# Side chains at the interface of a minibinder and Holliday junction resolvase

The target was Holliday junction resolvase.

Target sequence: MKFVIEGRLDGLNTYTGACRANRYGANAMKRKNEAKVIEGIKQAGLKKVEEYPLRLYIVWYEPNKRRDIDNITFATKFIQDALVKSGILKDDSQKYIVGLSHQVTVDQKNPRIEVELRTTE

Starting binder sequence: QKQKEITMTEEQLREFDELFDFFDQILERYDQAENEEEDEEFLEDFDKPIKKFNEALKRMKAAQ

The predicted pose of the binder on its target:
Amino acid sequence: MKFVIEGRLDGLNTYTGACRANRYGANAMKRKNEAKVIEGIKQAGLKKVEEYPLRLYIVWYEPNKRRDIDNITFATKFIQDALVKSGILKDDSQKYIVGLSHQVTVDQKNPRIEVELRTTE
Amino acid sequence: QKQKEITMTEEQLREFDELFDFFDQILERYDQAENEEEDEEFLEDFDKPIKKFNEALKRMKAAQ
Repeated sequence: MKFVIEGRLDGLNTYTGACRANRYGANAMKRKNEAKVIEGIKQAGLKKVEEYPLRLYIVWYEPNKRRDIDNITFATKFIQDALVKSGILKDDSQKYIVGLSHQVTVDQKNPRIEVELRTTE
Repeated sequence: QKQKEITMTEEQLREFDELFDFFDQILERYDQAENEEEDEEFLEDFDKPIKKFNEALKRMKAAQ
């Protein structure tokens, strides 16, 4: 099953800064990023996953090359948390998600994140 | 142009999980904190886990 998140999620550097600053900023940023993921889940009409374990395959379409891959891929946290919060996943621990693959590419005109959940059968 | 697909190792997945847990603990600590002094003491050690994670990610980039 697949879904698309429009635009970008905040990366490691931005989230670290929010968490260092204060509790209100940290929680607000978490909710903002999760809401973007949840919107993509809704638009795709994803249903609860019944078969585990899974692998996640994520393609990050960045508007430019300014952010490093580690900074970008940190946002997997928001993706996994939102999938659990939305009821798509039971849990995001390594018992349930056993693999994670990333591609980072540039699409200046249509920045987005494409997420695929695959069974390991 | 597409970049090469990067499949994370079991060690790298574990490092991501540890960092994710660290950030969750920060938010949990904020929800439980009774005063700002406790927040300041907690934040003094903040850089150590981030530095550890950044070192681990350098290994991920080098492996690609």

Every structure and every effect on binding described here was computed, not measured.

## The two binder helices

In round 1, introducing histidine in place of Lys4, asparagine in place of Asp24 and leucine in place of Lys61 decreased predicted affinity. No reliable pose emerged, but Asp24 had paired with target Lys77, and Lys61 with target Asp68 and Asp70. Losing those salt bridges was a plausible cause.

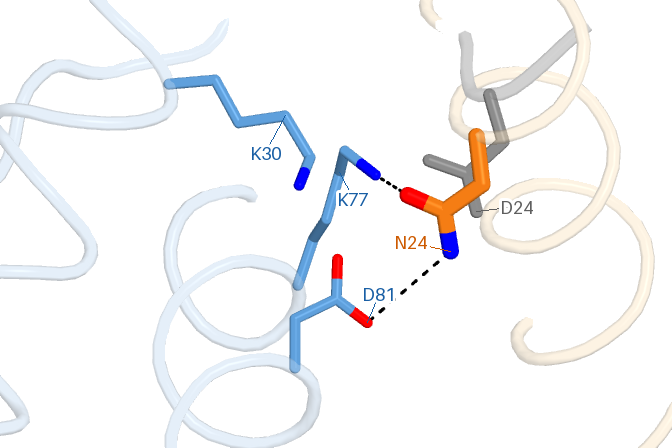
Asparagine (orange) in place of Asp24 (gray), with target Lys30, Lys77 and Asp81 (blue). These views use one predicted model apiece and draw its polar contacts as dashes; the text goes by what most predictions agree on, which may be fewer bonds.

Judged against the unchanged parent sequence, round 2's leucine in place of Phe20, histidine in place of Phe46 and valine in place of Leu57 greatly diminished predicted binding. This variant could not be placed confidently either. Phe20 had rested against target Phe74, Thr76 and Lys77, a surface leucine might cover less fully.

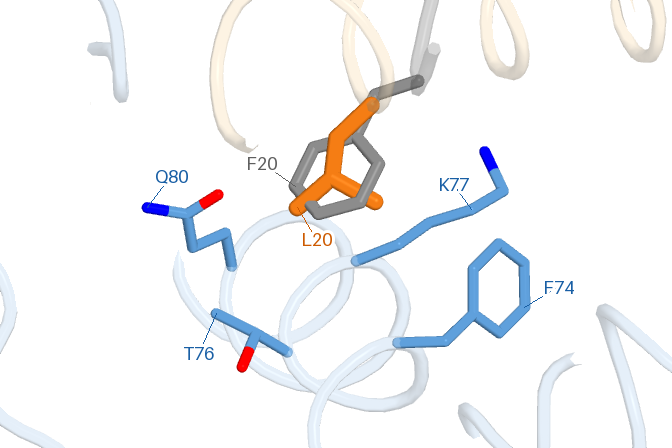
Leucine in place of Phe20, with target Phe74, Thr76 and Lys77.

With valine in place of Leu13, leucine in place of Phe46 and methionine in place of Leu57, the round 3 binder was predicted to bind far more tightly and became the parent sequence. Position 13 moved from target Leu100 to Ile97 and Gly99, Leu46 retained only target Cys19, and Met57 stayed against target Asp70. The pose shifted, adding a backbone hydrogen bond from Lys4 to target Val104 and packing of Ile6 against target His102. Better seating along the target's strand may have explained the gain, though no replacement was isolated.

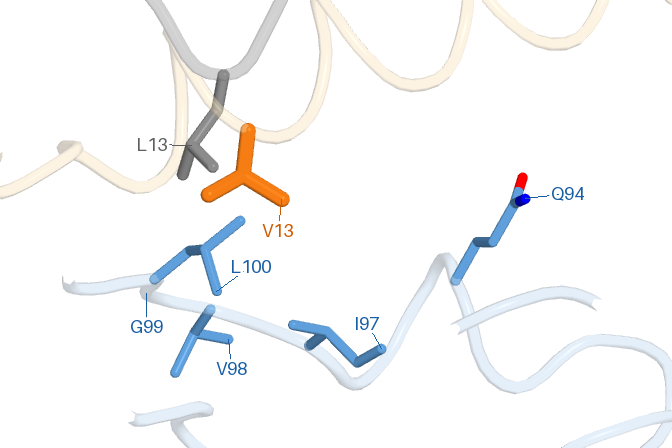
Valine in place of Leu13, with target Ile97, Gly99 and Leu100.

In round 4, adding leucine in place of Ile6, alanine in place of Leu27, aspartate in place of Asn35 and tyrosine in place of Phe53 made little predicted difference. Leu6 preserved the strand contacts. Tyr53 kept a ring against target Leu12 and Phe74, and its new hydrogen bonds to the target backbone brought no evident benefit.

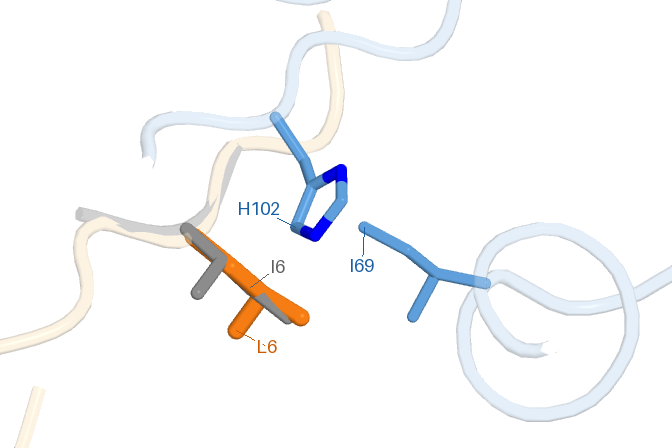
Leucine in place of Ile6, with target Ile69 and His102.

The round 5 variant, with isoleucine in place of Val13, leucine in place of Phe23, valine in place of Leu43 and aspartate in place of Lys61, showed much poorer predicted binding. The charge reversal removed a salt bridge to target Asp70 and probably introduced repulsion. The pose also moved, undoing the backbone bond to target Val104 and the packing of binder Ile6.

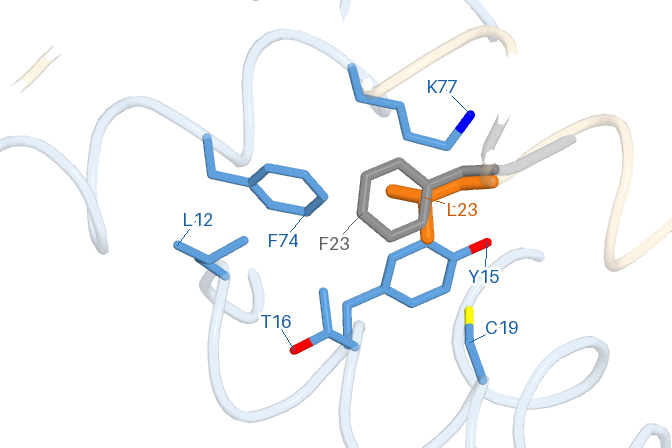
Leucine in place of Phe23, with target Tyr15, Cys19 and Phe74.

## Around target Arg20 and Asp70

In round 6, introducing asparagine in place of Lys2, isoleucine in place of Leu19, phenylalanine in place of Asp39 and arginine in place of Asn54 increased predicted affinity, and all four entered the parent sequence. Phe39 traded a salt bridge with target Arg23 for packing against target Arg20, Asn22 and Arg23; arginine's long chain and flat tip can make a good bed for a ring. Arg54 reached target Leu12, Asn13 and Asp70, while Asn2 and Ile19 made no lasting contact.

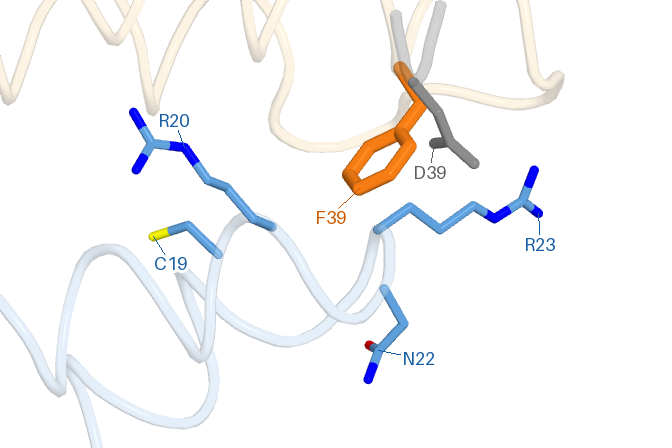
Phenylalanine in place of Asp39, with target Arg20, Asn22 and Arg23.

Against this new parent sequence, round 7's valine in place of Lys4, asparagine in place of Asp17 and isoleucine in place of Leu43 conferred no real change in predicted binding. Val4 kept its backbone bond and touched target Ile69, and Asn17 hydrogen-bonded to target Gln80. Why these additions did not help was unclear.

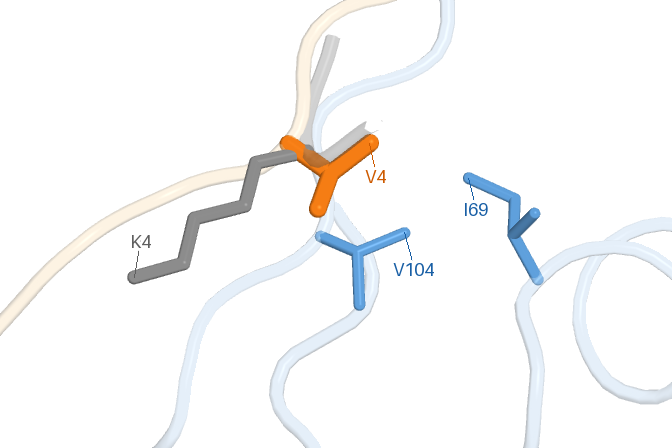
Valine in place of Lys4, with target Ile69 and Val104.

With alanine in place of Asp17, tyrosine in place of Phe42 and glutamine in place of Arg54, the round 8 binder was predicted to bind much like the parent sequence. Gln54 gave up the hydrogen bond to target Asn13 and the salt bridge to target Asp70, suggesting that both were dispensable.

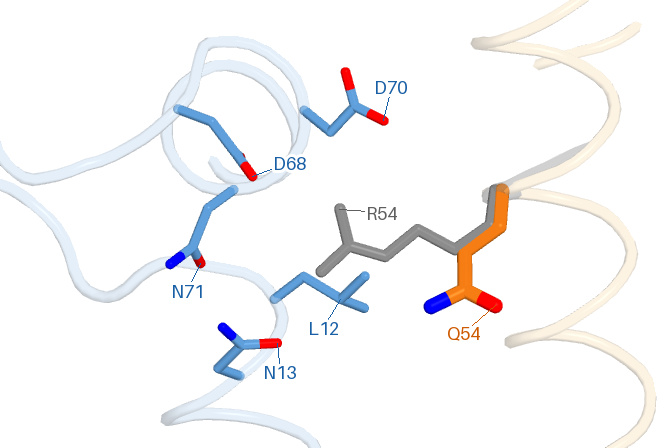
Glutamine in place of Arg54, with target Leu12, Asn13 and Asp70.

## The paired strands and the target's Ile69–Lys77 helix

In round 9, adding serine in place of Met8, leucine in place of Phe20, phenylalanine in place of Asn35 and tyrosine in place of Lys61 made predicted binding much weaker. Ser8 still hydrogen-bonded to target Leu100 but no longer packed against it, Leu20 lost target Phe74, and Tyr61 could not form the salt bridge to target Asp70. Any of these could have contributed.

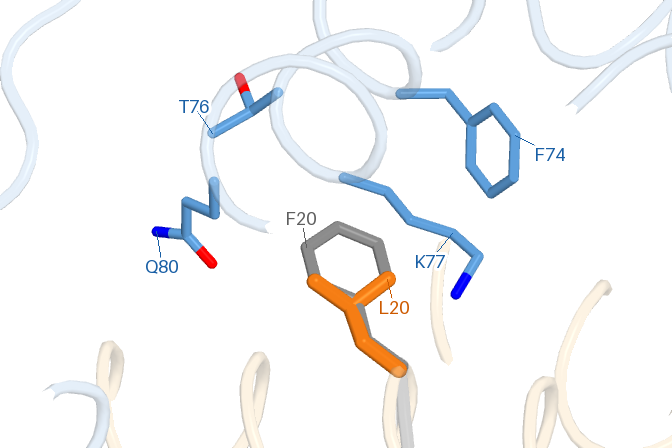
Leucine in place of Phe20, with target Phe74 and Lys77.

The round 10 variant, with leucine in place of Ile6, glutamine in place of Thr7, lysine in place of Glu34 and arginine in place of Lys61, showed essentially unchanged predicted binding. The backbone bonds at positions 6 and 34 survived. Arg61 kept the salt bridge to target Asp70, implying that either positive side chain would serve.

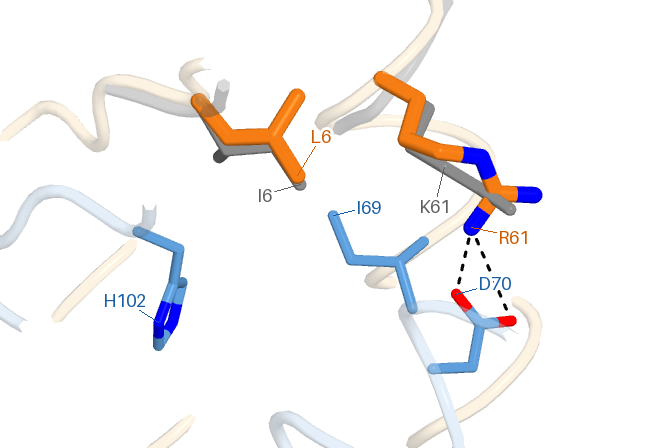
Leucine in place of Ile6 and arginine in place of Lys61, with target Ile69, Asp70 and His102.

In round 11, introducing glutamate in place of Gln3 and methionine in place of both Ile6 and Phe53 sharply decreased predicted affinity. Met6 reproduced the old contacts, whereas Met53 lost target Leu12 and Asp70, keeping only Phe74. The missing ring seemed the likeliest cause, since tyrosine had been tolerated there.

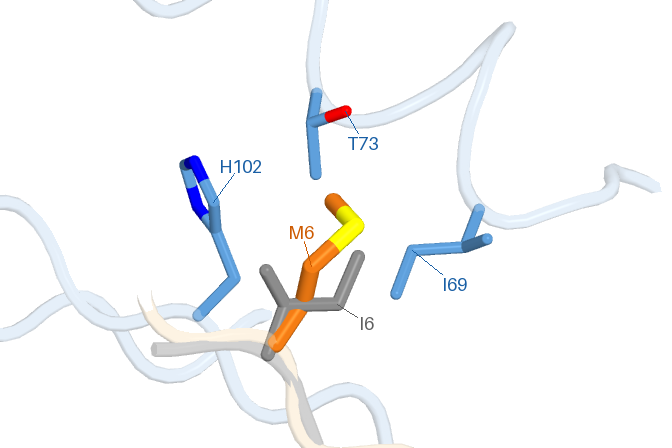
Methionine in place of Ile6, with target Ile69, Thr73 and His102.

Compared with the parent sequence, round 12's asparagine in place of Asp24, leucine in place of Phe39, tryptophan in place of Phe42 and glutamine in place of Lys61 greatly diminished predicted binding. The salt bridge to target Lys77 became a hydrogen bond, and the one from position 61 to target Asp70 vanished. Leu39 only grazed target Arg23, so lost packing may have compounded the lost charges.

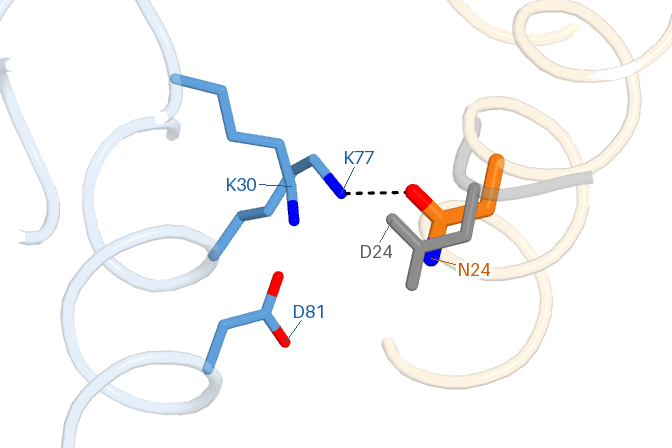
Asparagine in place of Asp24, with target Lys77 and Asp81.

With proline in place of Glu5, phenylalanine in place of Asp24 and arginine in place of Leu43, the round 13 binder was predicted to bind more loosely. Phe24 lay against target Tyr15, Lys30 and Lys77 but forfeited the salt bridge. The backbone bond from Lys4 to target Val104 also disappeared, perhaps because proline distorted the strand.

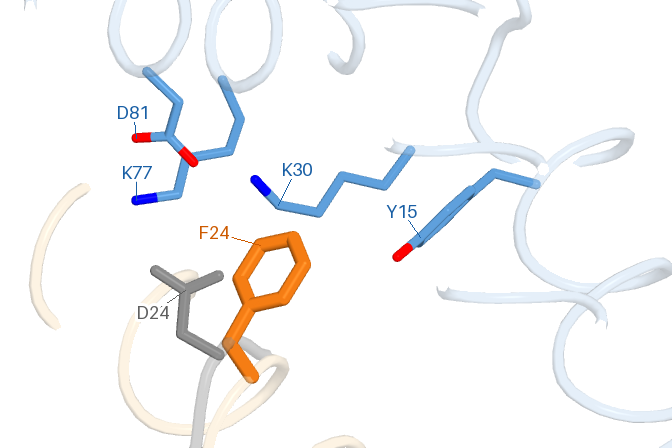
Phenylalanine in place of Asp24, with target Tyr15, Lys30 and Lys77.

## The binder's loops and adjoining helices

In round 14, adding threonine in place of Gln3, isoleucine in place of Lys4 and lysine in place of Glu34 made no appreciable difference to predicted binding. Thr3 hydrogen-bonded to target Thr105 and Ile4 reached target Ile69, while Lys34 lost its backbone bond to target Arg23. These peripheral changes may have cancelled or simply mattered little.

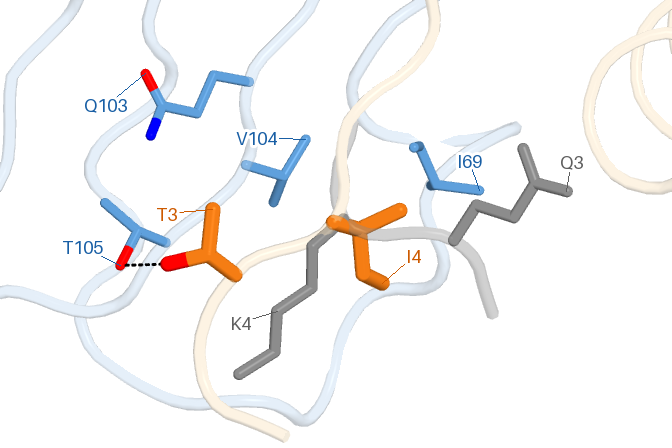
Threonine in place of Gln3 and isoleucine in place of Lys4, with target Ile69, Val104 and Thr105.

The round 15 variant, with glutamine in place of Glu10, histidine in place of Arg14, arginine in place of Leu27 and asparagine in place of Asp31, showed far poorer predicted binding. Glu10 had touched target Val98, and Asp31 had hydrogen-bonded to target Asn27. Extra positive charge near target Arg23 and Lys30 may have been unfavorable, but without a trustworthy pose this remained conjecture.

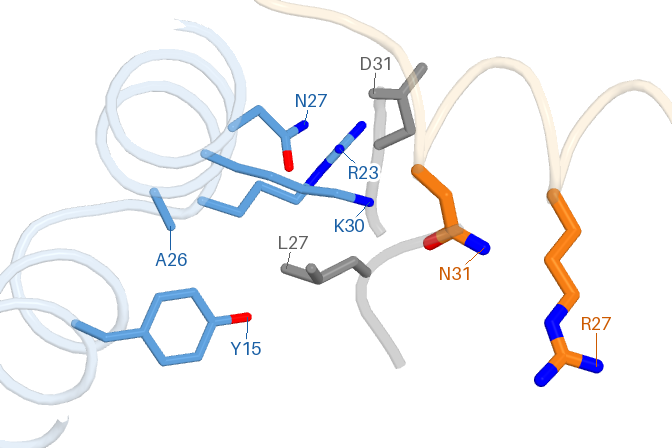
Arginine in place of Leu27 and asparagine in place of Asp31, with target Arg23, Asn27 and Lys30.

In round 16, introducing histidine in place of Asn2, lysine in place of Asp47 and valine in place of Arg54 left predicted affinity about the same. The salt bridges from Asp47 to target Arg20 and from Arg54 to target Asp70 both went, so apparently not every ion pair carried weight.

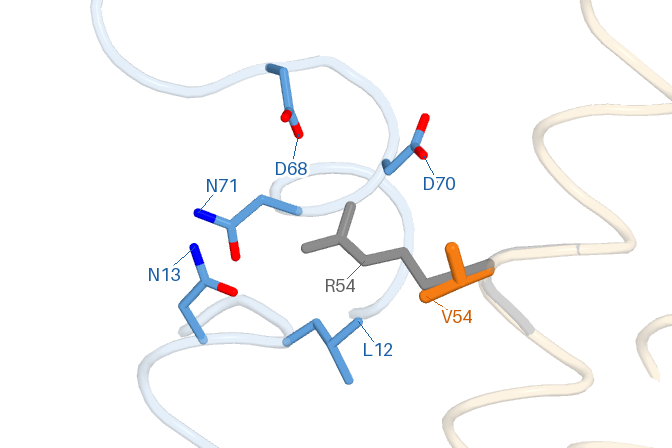
Valine in place of Arg54, with target Leu12, Asn13 and Asp70.

Judged against the parent sequence, round 17's leucine in place of Gln3, methionine in place of Phe23, tryptophan in place of Glu34 and leucine in place of Ile50 scarcely altered predicted binding. Leu3 gained packing against target Lys65, Thr105 and Val106. Met23 kept target Phe74 but left target Tyr15, which Leu50 picked up, possibly in compensation.

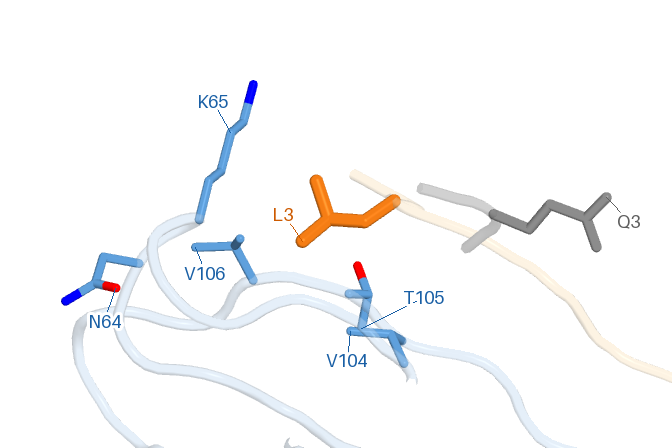
Leucine in place of Gln3, with the old binder laid onto the new pose beside target Lys65, Thr105 and Val106.

With leucine in place of Ile6, tyrosine in place of Asp24, valine in place of Phe53 and tyrosine in place of Met57, the round 18 binder was predicted to bind far more loosely. Its placement was too uncertain to interpret. Leu6 had been tolerated before, so suspicion fell on the lost charge at 24, the lost ring at 53 or added bulk beside target Ile69 and Asp70.

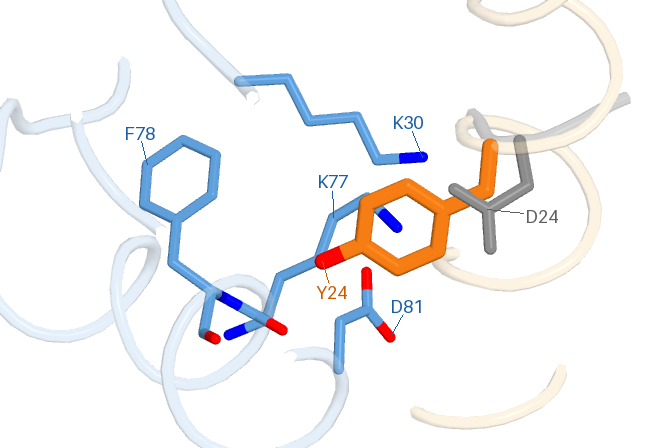
Tyrosine in place of Asp24, with the variant laid onto the earlier pose beside target Lys77, Phe78 and Asp81.

## What the target wanted from a binder

The best design came from round 6 and was predicted to bind far better than the start. It carried Val13, Leu46 and Met57 from round 3, plus Asn2, Ile19, Phe39 and Arg54.

Final binder sequence: QNQKEITMTEEQVREFDEIFDFFDQILERYDQAENEEEFEEFLEDLDKPIKKFREAMKRMKAAQ

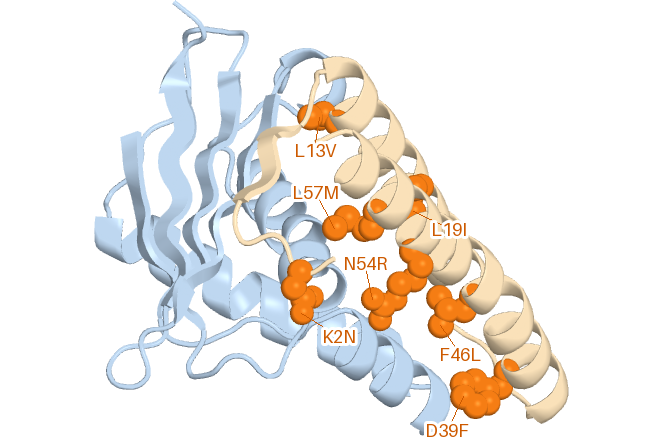
The final complex, with the target pale blue, the binder pale orange and side chains differing from the start as orange spheres.

Because replacements always came in groups, each preference was an inference. The predictions favored backbone pairing from binder positions 4, 6 and 8 to target Val104, His102 and Leu100, with isoleucine or leucine at 6 and methionine at 8. They favored Val13, Leu46 and Met57 as a set, aromatic rings at 20 and 53 against target Phe74, and probably phenylalanine at 39 against target Arg20 and Arg23. The charges that seemed to matter most were aspartate at 24, facing target Lys77, and lysine or arginine at 61, facing target Asp70.

Binder positions 2, 34, 47 and 54 appeared forgiving. The predictions argued against removing the charge at 24 or 61, exchanging the rings at 20, 39 or 53 for nonaromatic side chains, and disturbing the paired strand.